Antibody Fv variants against a DUF4440 domain-containing protein

Target, a DUF4440 domain-containing protein from Actinomycetes: MVKNQLPDAPTEAVEQIEALFEEIYAAWADNDADAFVASYRDDATVVMPGVYHRNKEEIRASMAAGFRGPLKGSRAVDEPMGIRVLGNGTAIVASKAGILMAGESELPAGREVIATWVLVREDGNWFVASYANAPAH

Starting Fv, numbered sequentially along the heavy chain (HC) and light chain (LC): VH: QVQLQQSGPRLVRPSQTLSLTCAISGDSVSRLATVWNWIRQSPSRGLEWLGYTVYLEDWKNDYAVSVKSRITVNPDTSRNQFTLQLNSVTPEDTALYYCARILDWGGFDYWGQGTLVTVSS VL: QSALTQPASVSGSPGQSITISCTGTSSDDEEGGVVSWYQQHPDKAPKVLLYYDSTRASGVSSRFSGSKSGNTASLTISGLQAEDQADYHCSSIESGFATVFGGGTKLTVL

In silico complex, binder last:
């Protein structure tokens, strides 16, 4: 919906983070779990209602299972609502997102989520440290 | 912490409707993308998945082909439970019936205690 | 509908390793389903051991491991113990959330 250029966020960091999201969601569209988690930290976490993945391998295994079953042929849509780049190599992204199942052309309203991404910069590259979401409604 | 408590009759006559209830504590039947299932077990067929209800953008159901014409699984959000109705039962429907949860397309991680239903005259 | 084939019975002695197979007919469904494994003691509900083909459920001993090659999944139990005597079931979630079960395997510990 709304893209924010925060007044005090470095332009290069925002561009790098947007490129990271493009890579993650391109991997989803390819249904490629290894590529999906490539920029996740080894200790990255995912938290959703009733779900807690404690590291990169758990996240990868869940996505791989999904791509062989219910998520086969799916893609994700994600609209960042704000990107906050903090001065210590951390960024926080709030987004509205959802999954388009195979054969769907529009995201059903009841499937929207609100998400928070926590990203950290290490050795000049951004990595996902944590992801959490909840139903938008 | 999650518990699934089943209730319903143990004896049903042929041609009647089998109705079972699975009450949920420690979770919500309407939690997004959480799959609530009915499964039965008999010596001749082993474990047999029957069907589910799940809330996504609305309530979705799917049923095993073997019972699809006779089965309904319904959520009851006000009582935090879900039900099985199996119409026109025959003695071949005699089985131990379980309710069970799937979360995040994993395995069936919580099961009810089981209800042995006998179909006979 | 897909069916899953398990051996009817398997036996082993304490301390040995045994493997139980679960073979799909999913060559017609090509993409193969996600396999889970369950242990069931007499008069008890099944208990999940593994899901996502090989991920151990919380609290499950590392003596239980899973693998999948082609259309065959395997459950391996190492260091066999008397309490491992039970029925073992596999399941597969194909497309959507529809599930099929194998016929079950009775494990006897001699």
């Amino acid at each position: 919906m709304v893209k924010n250029q925060l007044p005090d966020a470095p332009t290069e960091a925002v561009e790098q983070i947007e490129a990271l999201f493009e890579e993650i969601y391109a991997a989803w569209a390819d249904n490629d779990a290894d590529a999906f988690v490539a920029s996740y930290r080894d200790d990255a976490t995912v938290v959703m209602p009733g779900v807690y993945h404690r590291n990169k391998e758990e996240i990868r295994a869940s996505m791989a299972a999904g791509f062989r079953g219910p998520l086969k042929g799916s893609r994700a849509v994600d609209e960042p609502m704000g990107i906050r780049v903090l001065g210590n190599g951390t960024a926080i992204v709030a987004s509205k997102a959802g999954i388009l199942m195979a054969g769907e052309s529009e995201l059903p309203a009841g499937r929207e989520v609100i998400a928070t991404w926590v990203l950290v910069r290490e050795d000049g590259n951004w990595f996902v440290a944590s992801y959490a979401n909840a139903p938008a409604h | 912490q999650v518990q699934l408590q089943q209730s319903g009759p143990r004896l049903v006559r042929p041609s009647q409707t089998l109705s079972l209830t699975c009450a949920i504590s420690g979770d919500s039947v309407s939690r997004l993308a959480t799959v609530w299932n009915w499964i039965r077990q008999s010596p001749s067929r082993g474990l047999e998945w029957l069907g589910y209800t799940v809330y996504l953008e609305d309530w979705k159901n799917d049923y095993a082909v073997s019972v699809k014409s006779r089965i309904t699984v319904n959520p009851d959000t006000s009582r935090n439970q879900f039900t099985l109705q199996l119409n026109s039962v025959t003695p071949e429907d005699t089985a131990l019936y379980y309710c069970a949860r799937i979360l995040d397309w994993g395995g069936f991680d919580y099961w009810g205690q089981g209800t042995l239903v006998t179909v006979s005259s | 509908q897909s069916a899953l084939t398990q051996p009817a019975s398997v036996s082993g002695s304490p301390g040995q390793s045994i493997t139980i197979s679960c073979t799909g007919t999913s060559s017609d469904d090509e993409e193969g389903g996600v396999v889970s494994w369950y242990q069931q003691h007499p008069d008890k509900a099944p208990k999940v051991l593994l899901y996502y083909d090989s991920t151990r459920a919380s609290g499950v001993s590392s003596r239980f491991s899973g693998s999948k090659s082609g259309n065959t999944a395997s459950l391996t139990i190492s260091g066999l113990q008397a309490e491992d005597q039970a029925d073992y079931h596999c399941s597969s979630i194909e497309s959507g959330f529809a599930t099929v079960f194998g016929g079950g395997t009775k494990l006897t510990v001699l």

All structures and outcomes here were predicted by computation, and none was measured.

The first variant changed HC Leu32 to Ser in CDR-H1, where the leucine had grazed target Gly110, Val113 and Pro135. The predicted effect on binding was strongly detrimental, and the starting design remained the parent sequence. No reliable binding pose emerged. Although its contacts were light, the leucine may have covered a nonpolar patch that a small, polar serine could not.

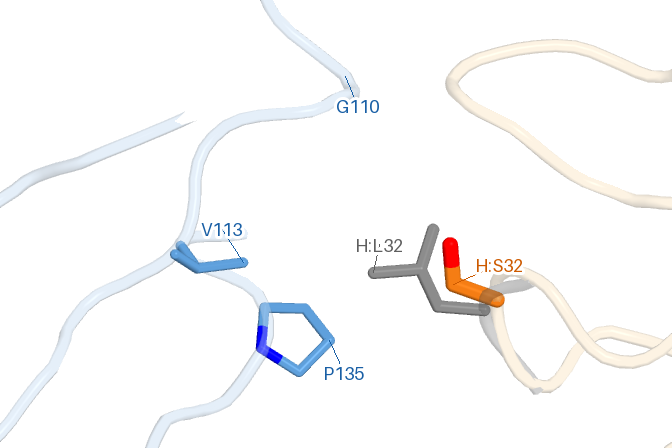
HC Leu32 to Ser, laid onto the parent's pose near target Gly110, Val113 and Pro135, with the old side chain gray, the new one orange and target residues blue. The close-ups each come from a single predicted structure, whose polar contacts are dashed; the text counts only contacts that most of the models share.

HC Trp105 to Val replaced a CDR-H3 residue that hydrogen-bonded to the backbone of target Ser62 and lay against Ala65, Gly66, Pro70 and Leu71. Due to this mutation, the modelled interaction was severely undermined, and the parent was kept. The variant could not be placed with confidence. Valine has neither the indole NH nor the broad ring surface, and both probably mattered.

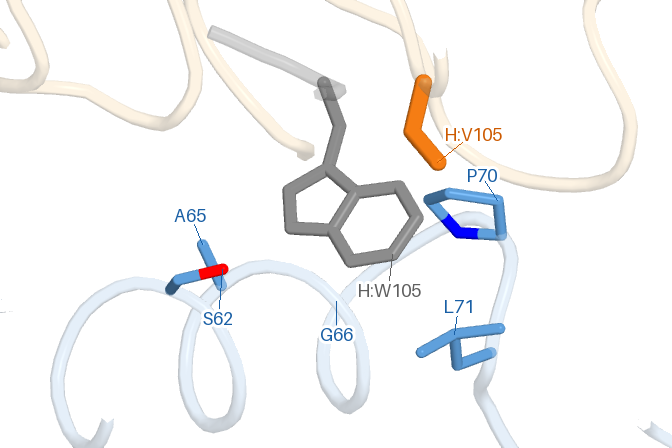
HC Trp105 to Val, with target Ser62, Ala65, Gly66, Pro70 and Leu71.

In CDR-L2, LC Tyr52 to Ile altered a side chain resting on the target helix at Ala61, Ser62 and Ala65. The prediction flagged a possible large affinity loss, and tyrosine stayed. The complex had no dependable pose to inspect, but a branched aliphatic group may have been a poor substitute for a flat ring with a polar tip.

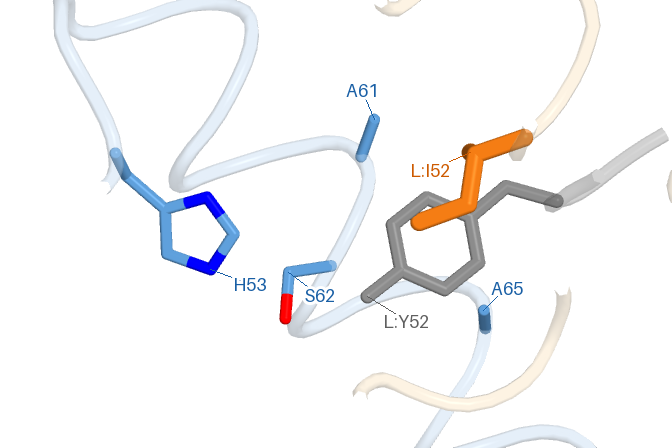
LC Tyr52 to Ile, with target His53, Ala61, Ser62 and Ala65.

The next variant combined HC Leu103 to Val with HC Trp105 to Thr in CDR-H3. The leucine had contacted target Gly50 and Val51, while the tryptophan had bonded to the Ser62 backbone and covered Ala65, Gly66, Pro70 and Leu71. By prediction, this variant might well bind far less tightly than the parent sequence, and neither mutation was kept. Its placement was uncertain. Removing the tryptophan had already been costly alone and could account for the result, so the effect of HC Val103 remained unknown.

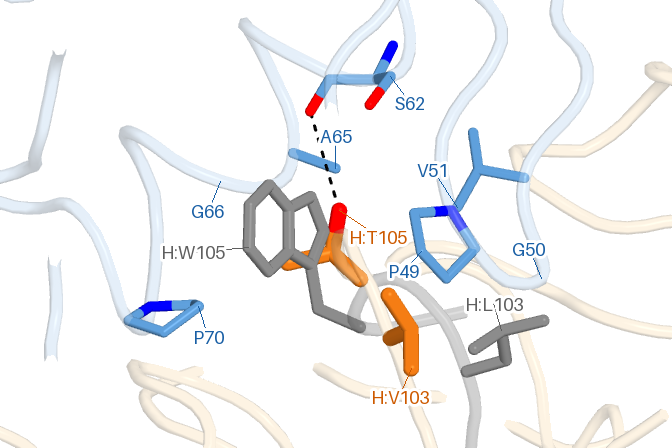
HC Leu103 to Val and HC Trp105 to Thr, with target Pro49, Gly50, Val51, Ser62, Ala65, Gly66 and Pro70.

LC Tyr52 to Phe removed the hydroxyl from the ring that lay on target Ala61, Ser62 and Ala65. Placed in the parent sequence, it seemed highly unfavorable to predicted binding and was dropped. Again no trustworthy pose was found. Both isoleucine and phenylalanine lack the hydroxyl, which suggested a role for that group, but the parent showed no hydrogen bond from it to the target, so the contacts did not explain the loss.

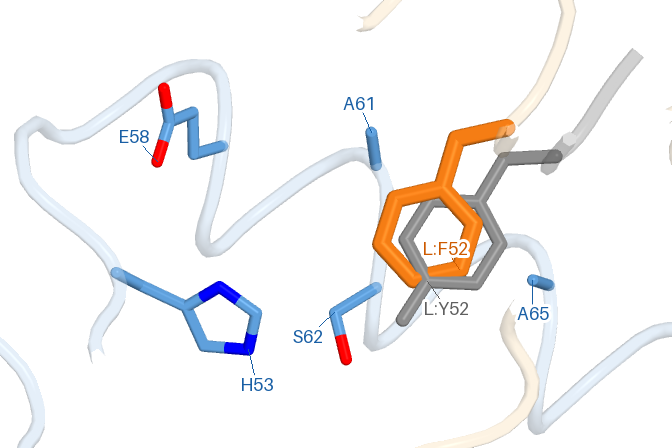
LC Tyr52 to Phe, with target His53, Glu58, Ala61, Ser62 and Ala65.

HC Asp104 to Tyr changed a CDR-H3 residue that touched target Val51 and hydrogen-bonded to His53 and Ser62. The mutation seemed to help predicted binding, and this variant became the parent sequence. The tyrosine packed against target Met48 and Val51 without either hydrogen bond, and HC Arg31 lost its packing against target Pro49. Covering nonpolar strand residues with a ring was probably worth more than the bonds of a carboxylate, which is costly to strip of water.

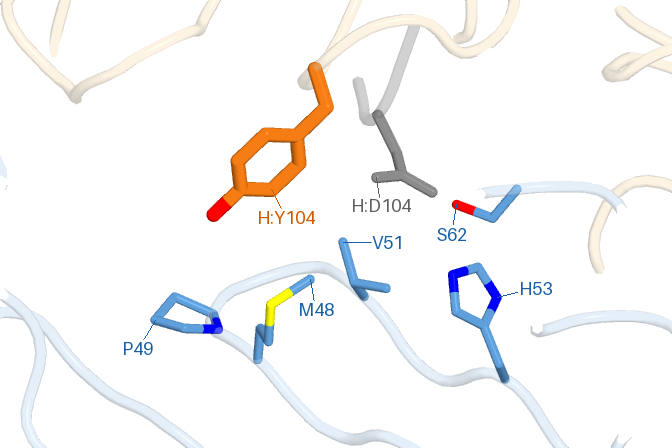
HC Asp104 to Tyr, with target Met48, Pro49, Val51, His53 and Ser62.

LC Val34 to Ala shortened a CDR-L1 side chain in contact with target Ala65 and Arg68. The computed effect on binding was favorable, and the mutation was carried forward. Alanine kept the contact with Ala65 but no longer packed against Arg68. The smaller group may have let the loop settle more comfortably around that arginine.

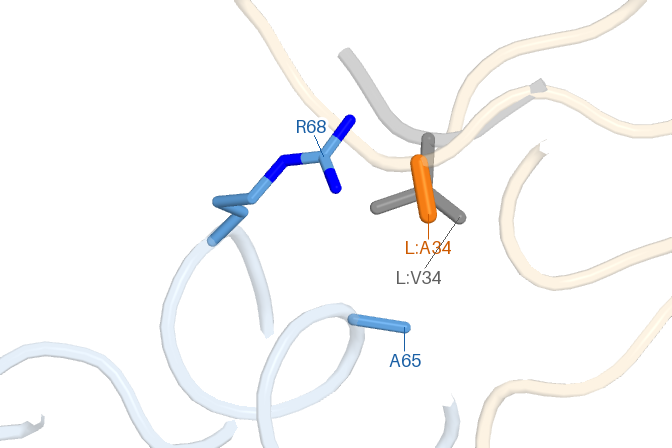
LC Val34 to Ala, with target Ala65 and Arg68.

HC Trp105 to Arg came next, at the residue still bonded to the target Ser62 backbone and spread over Ala65, Gly66, Pro70 and Leu71. With this mutation, the predicted interaction was greatly weakened, and the parent stood. No pose could be assigned with any certainty. Arginine is large and can donate hydrogen bonds, but its charge and flexibility probably suited this mostly nonpolar surface poorly.

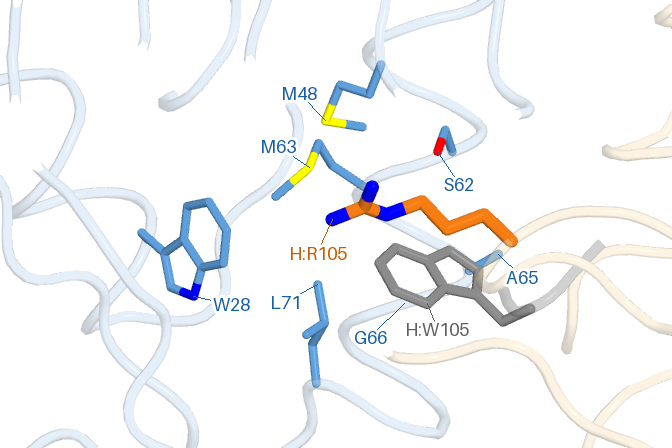
HC Trp105 to Arg, with target Trp28, Met48, Ser62, Met63, Ala65, Gly66 and Leu71.

In CDR-L3, LC Gly96 to Leu added a side chain where the glycine had only brushed target Gly69 and Pro70. It was flagged as possibly making no difference to predicted affinity and was not adopted. The leucine did pack against Pro70. That contact may have been too peripheral to count, or was offset by the loss of glycine's backbone freedom.

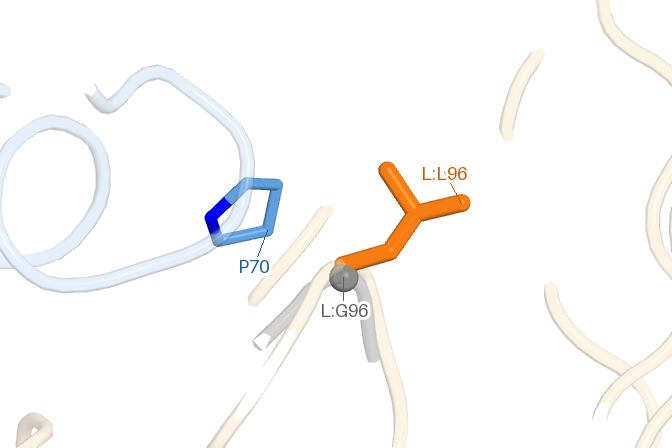
LC Gly96 to Leu, with target Pro70.

HC Trp105 to Val was tried again, now in a parent carrying HC Tyr104 and LC Ala34, where the tryptophan made the same contacts as before. Taken alone, the mutation gave a variant that might well bind far less tightly than the parent, according to the prediction, and it was set aside. This time a pose was available. Valine reached target Ala65, Gly66 and Pro70 but lost Leu71 and the bond to the Ser62 backbone, and the backbone hydrogen bond from LC Gly33 to target Arg68 also disappeared. The indole appeared to supply both reach and a donor, and perhaps steadied the neighboring LC contacts.

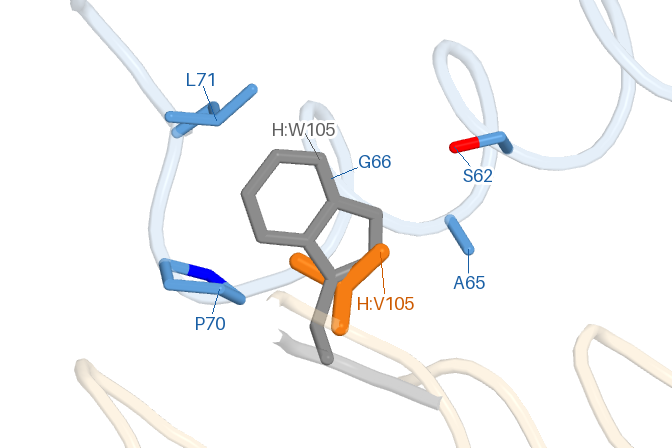
HC Trp105 to Val, with target Ser62, Ala65, Gly66, Pro70 and Leu71.

LC Glu94 to Asp shortened an acidic CDR-L3 residue in marginal contact with target Gly69. In the parent sequence, it seemed inconsequential for computed binding, and glutamate was retained. The aspartate only skimmed target Gly69 and Pro70. Neither acid had a charged partner on the target, which was probably why length mattered little.

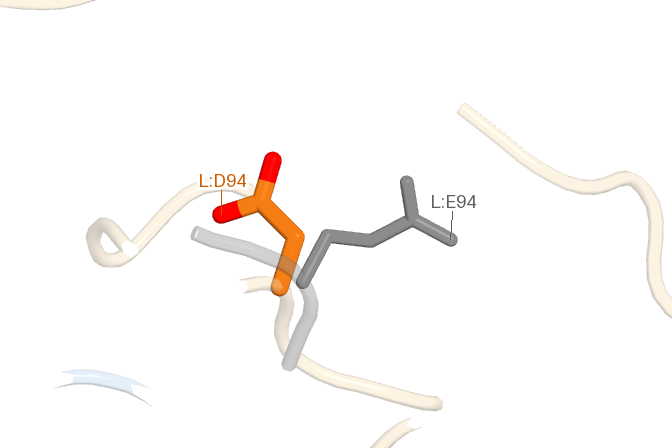
LC Glu94 to Asp, with no target residue near enough to be drawn.

LC Gly32 to Trp changed a CDR-L1 residue whose backbone hydrogen-bonded to target Arg68 in the current parent. The mutation seemed to hurt modelled binding and was not kept. Tryptophan preserved that bond but added no contact, and neighboring LC Gly33 lost its own backbone bond to the arginine. The bulky residue may have disturbed a loop shape that glycine allowed.

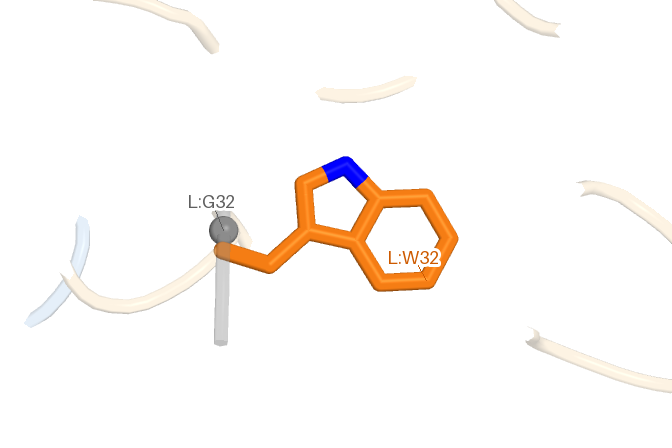
LC Gly32 to Trp, with no target residue near enough to be drawn.

LC Glu94 to Ser and LC Gly96 to Tyr were made together in CDR-L3. Both old residues had lightly touched target Gly69, and the glycine also Pro70. The predicted effect of the pair on binding was about neutral, leaving the parent unchanged. Serine made no consistent target contact, and tyrosine only grazed the same Gly69 and Pro70. This fitted the earlier signs that both positions lay at a tolerant rim, although opposing effects could have cancelled.

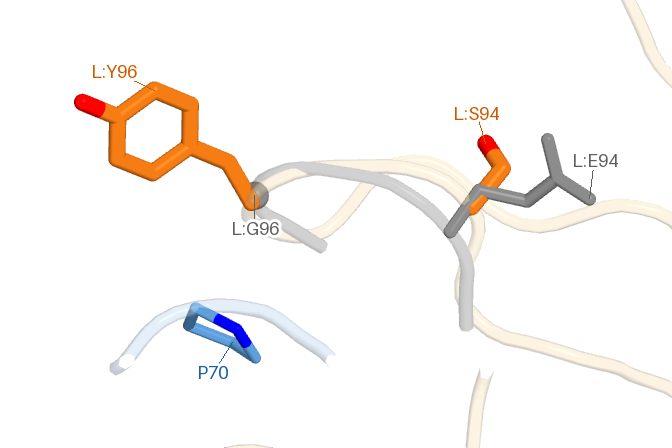
LC Glu94 to Ser and LC Gly96 to Tyr, with target Pro70.

HC Leu103 to Phe enlarged the CDR-H3 side chain that sat against target Gly50 and Val51. Due to the mutation, the computed interaction was undermined, and leucine stayed. Phenylalanine met the same residues, so the contacts gave no clear reason. A rigid ring may simply have fitted less well against this stretch of the target.

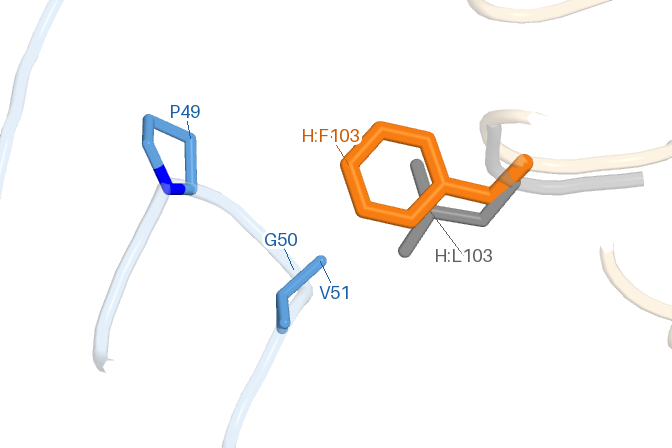
HC Leu103 to Phe, with target Pro49, Gly50 and Val51.

Another variant paired LC Thr55 to Phe in CDR-L2 with LC Phe97 to Trp in CDR-L3. The threonine had scarcely reached target Glu58 and Ala61, and LC Phe97 had rested on target Pro70. The prediction flagged a possible affinity gain, and both mutations entered the parent sequence. LC Phe55 packed against target Glu58, while LC Trp97 kept the Pro70 contact. Elsewhere, LC Tyr52 gained a hydrogen bond to target Ser62, and HC Glu57 gained packing against target Arg111. Broader aromatic coverage may have improved the fit, but neither mutation could be credited separately.

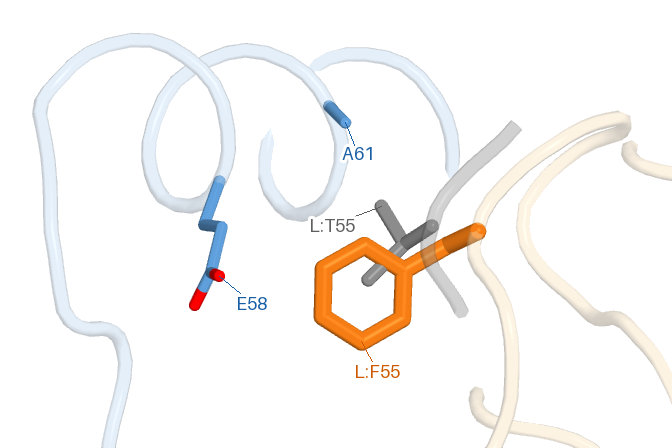
LC Thr55 to Phe, with target Glu58 and Ala61.

HC Glu57 to Gly removed a CDR-H2 side chain that lay against target Pro108, Gly110 and Arg111 and formed a salt bridge with that arginine. With this mutation alone, the prediction was that the variant might well bind more tightly than the parent, and it was carried forward. Glycine made only faint contact with those residues, but HC Leu32 now packed against target Arg111 and the HC Leu56 backbone hydrogen-bonded to it. Less helpfully, HC Asp58 came near the like charge of target Glu104, and LC Tyr52 lost its packing on target Ala61. The extra room and flexibility probably let the HC loops hold Arg111 in a way that outweighed the lost salt bridge.

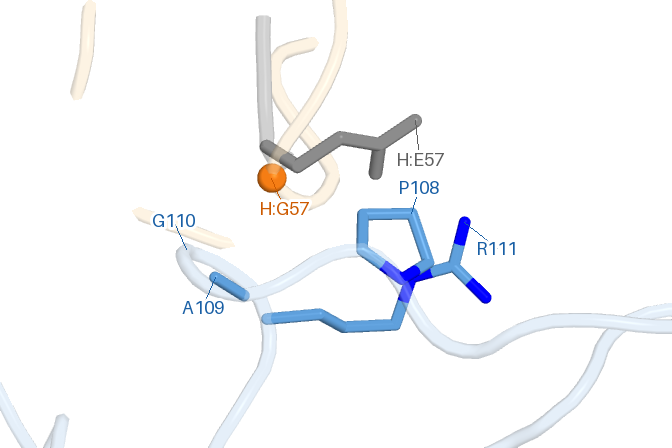
HC Glu57 to Gly, with target Pro108, Ala109, Gly110 and Arg111.

That variant was the best overall, with a confidently modelled interface and predicted binding far better than the start's. It carried HC Glu57 to Gly, HC Asp104 to Tyr, LC Val34 to Ala, LC Thr55 to Phe and LC Phe97 to Trp.

Final sequence: VH: QVQLQQSGPRLVRPSQTLSLTCAISGDSVSRLATVWNWIRQSPSRGLEWLGYTVYLGDWKNDYAVSVKSRITVNPDTSRNQFTLQLNSVTPEDTALYYCARILYWGGFDYWGQGTLVTVSS VL: QSALTQPASVSGSPGQSITISCTGTSSDDEEGGAVSWYQQHPDKAPKVLLYYDSFRASGVSSRFSGSKSGNTASLTISGLQAEDQADYHCSSIESGWATVFGGGTKLTVL

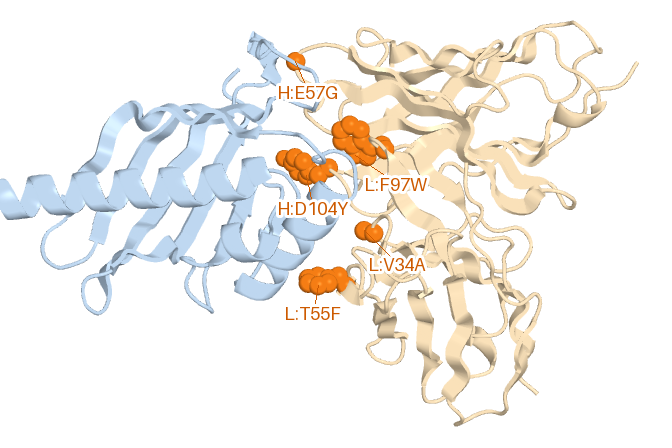
The whole final complex, with the target pale blue, the binder pale orange and the side chains that differ from the start as orange spheres.

The predictions favored an interface built around a largely nonpolar CDR-H3. They called for tryptophan at HC 105, bonding to the target Ser62 backbone and covering Ala65, Gly66, Pro70 and Leu71, and every variant without it fared far worse. Beside it, they preferred tyrosine to aspartate at HC 104, over target Met48 and Val51, and leucine to phenylalanine at HC 103. Along the target helix they favored tyrosine at LC 52, where even phenylalanine was not tolerated, and a small alanine at LC 34. The aromatics LC Phe55 and LC Trp97 were supported only as a pair.

Around the target's arginines, the predictions favored glycine-containing loops that offered backbone hydrogen bonds. In the final model, target Arg68 was held by the backbones of LC Gly32 and Gly33, with salt bridges from LC Glu31 and Asp53. Target Arg111 was held by HC Leu32, the HC Leu56 backbone and HC Asp58, with glycine preferred at HC 57. The predictions argued against bulk at LC 32 and against a small polar residue at HC 32, however light the leucine's contacts first looked, and they were largely indifferent to the changes tried at LC 94 and LC 96.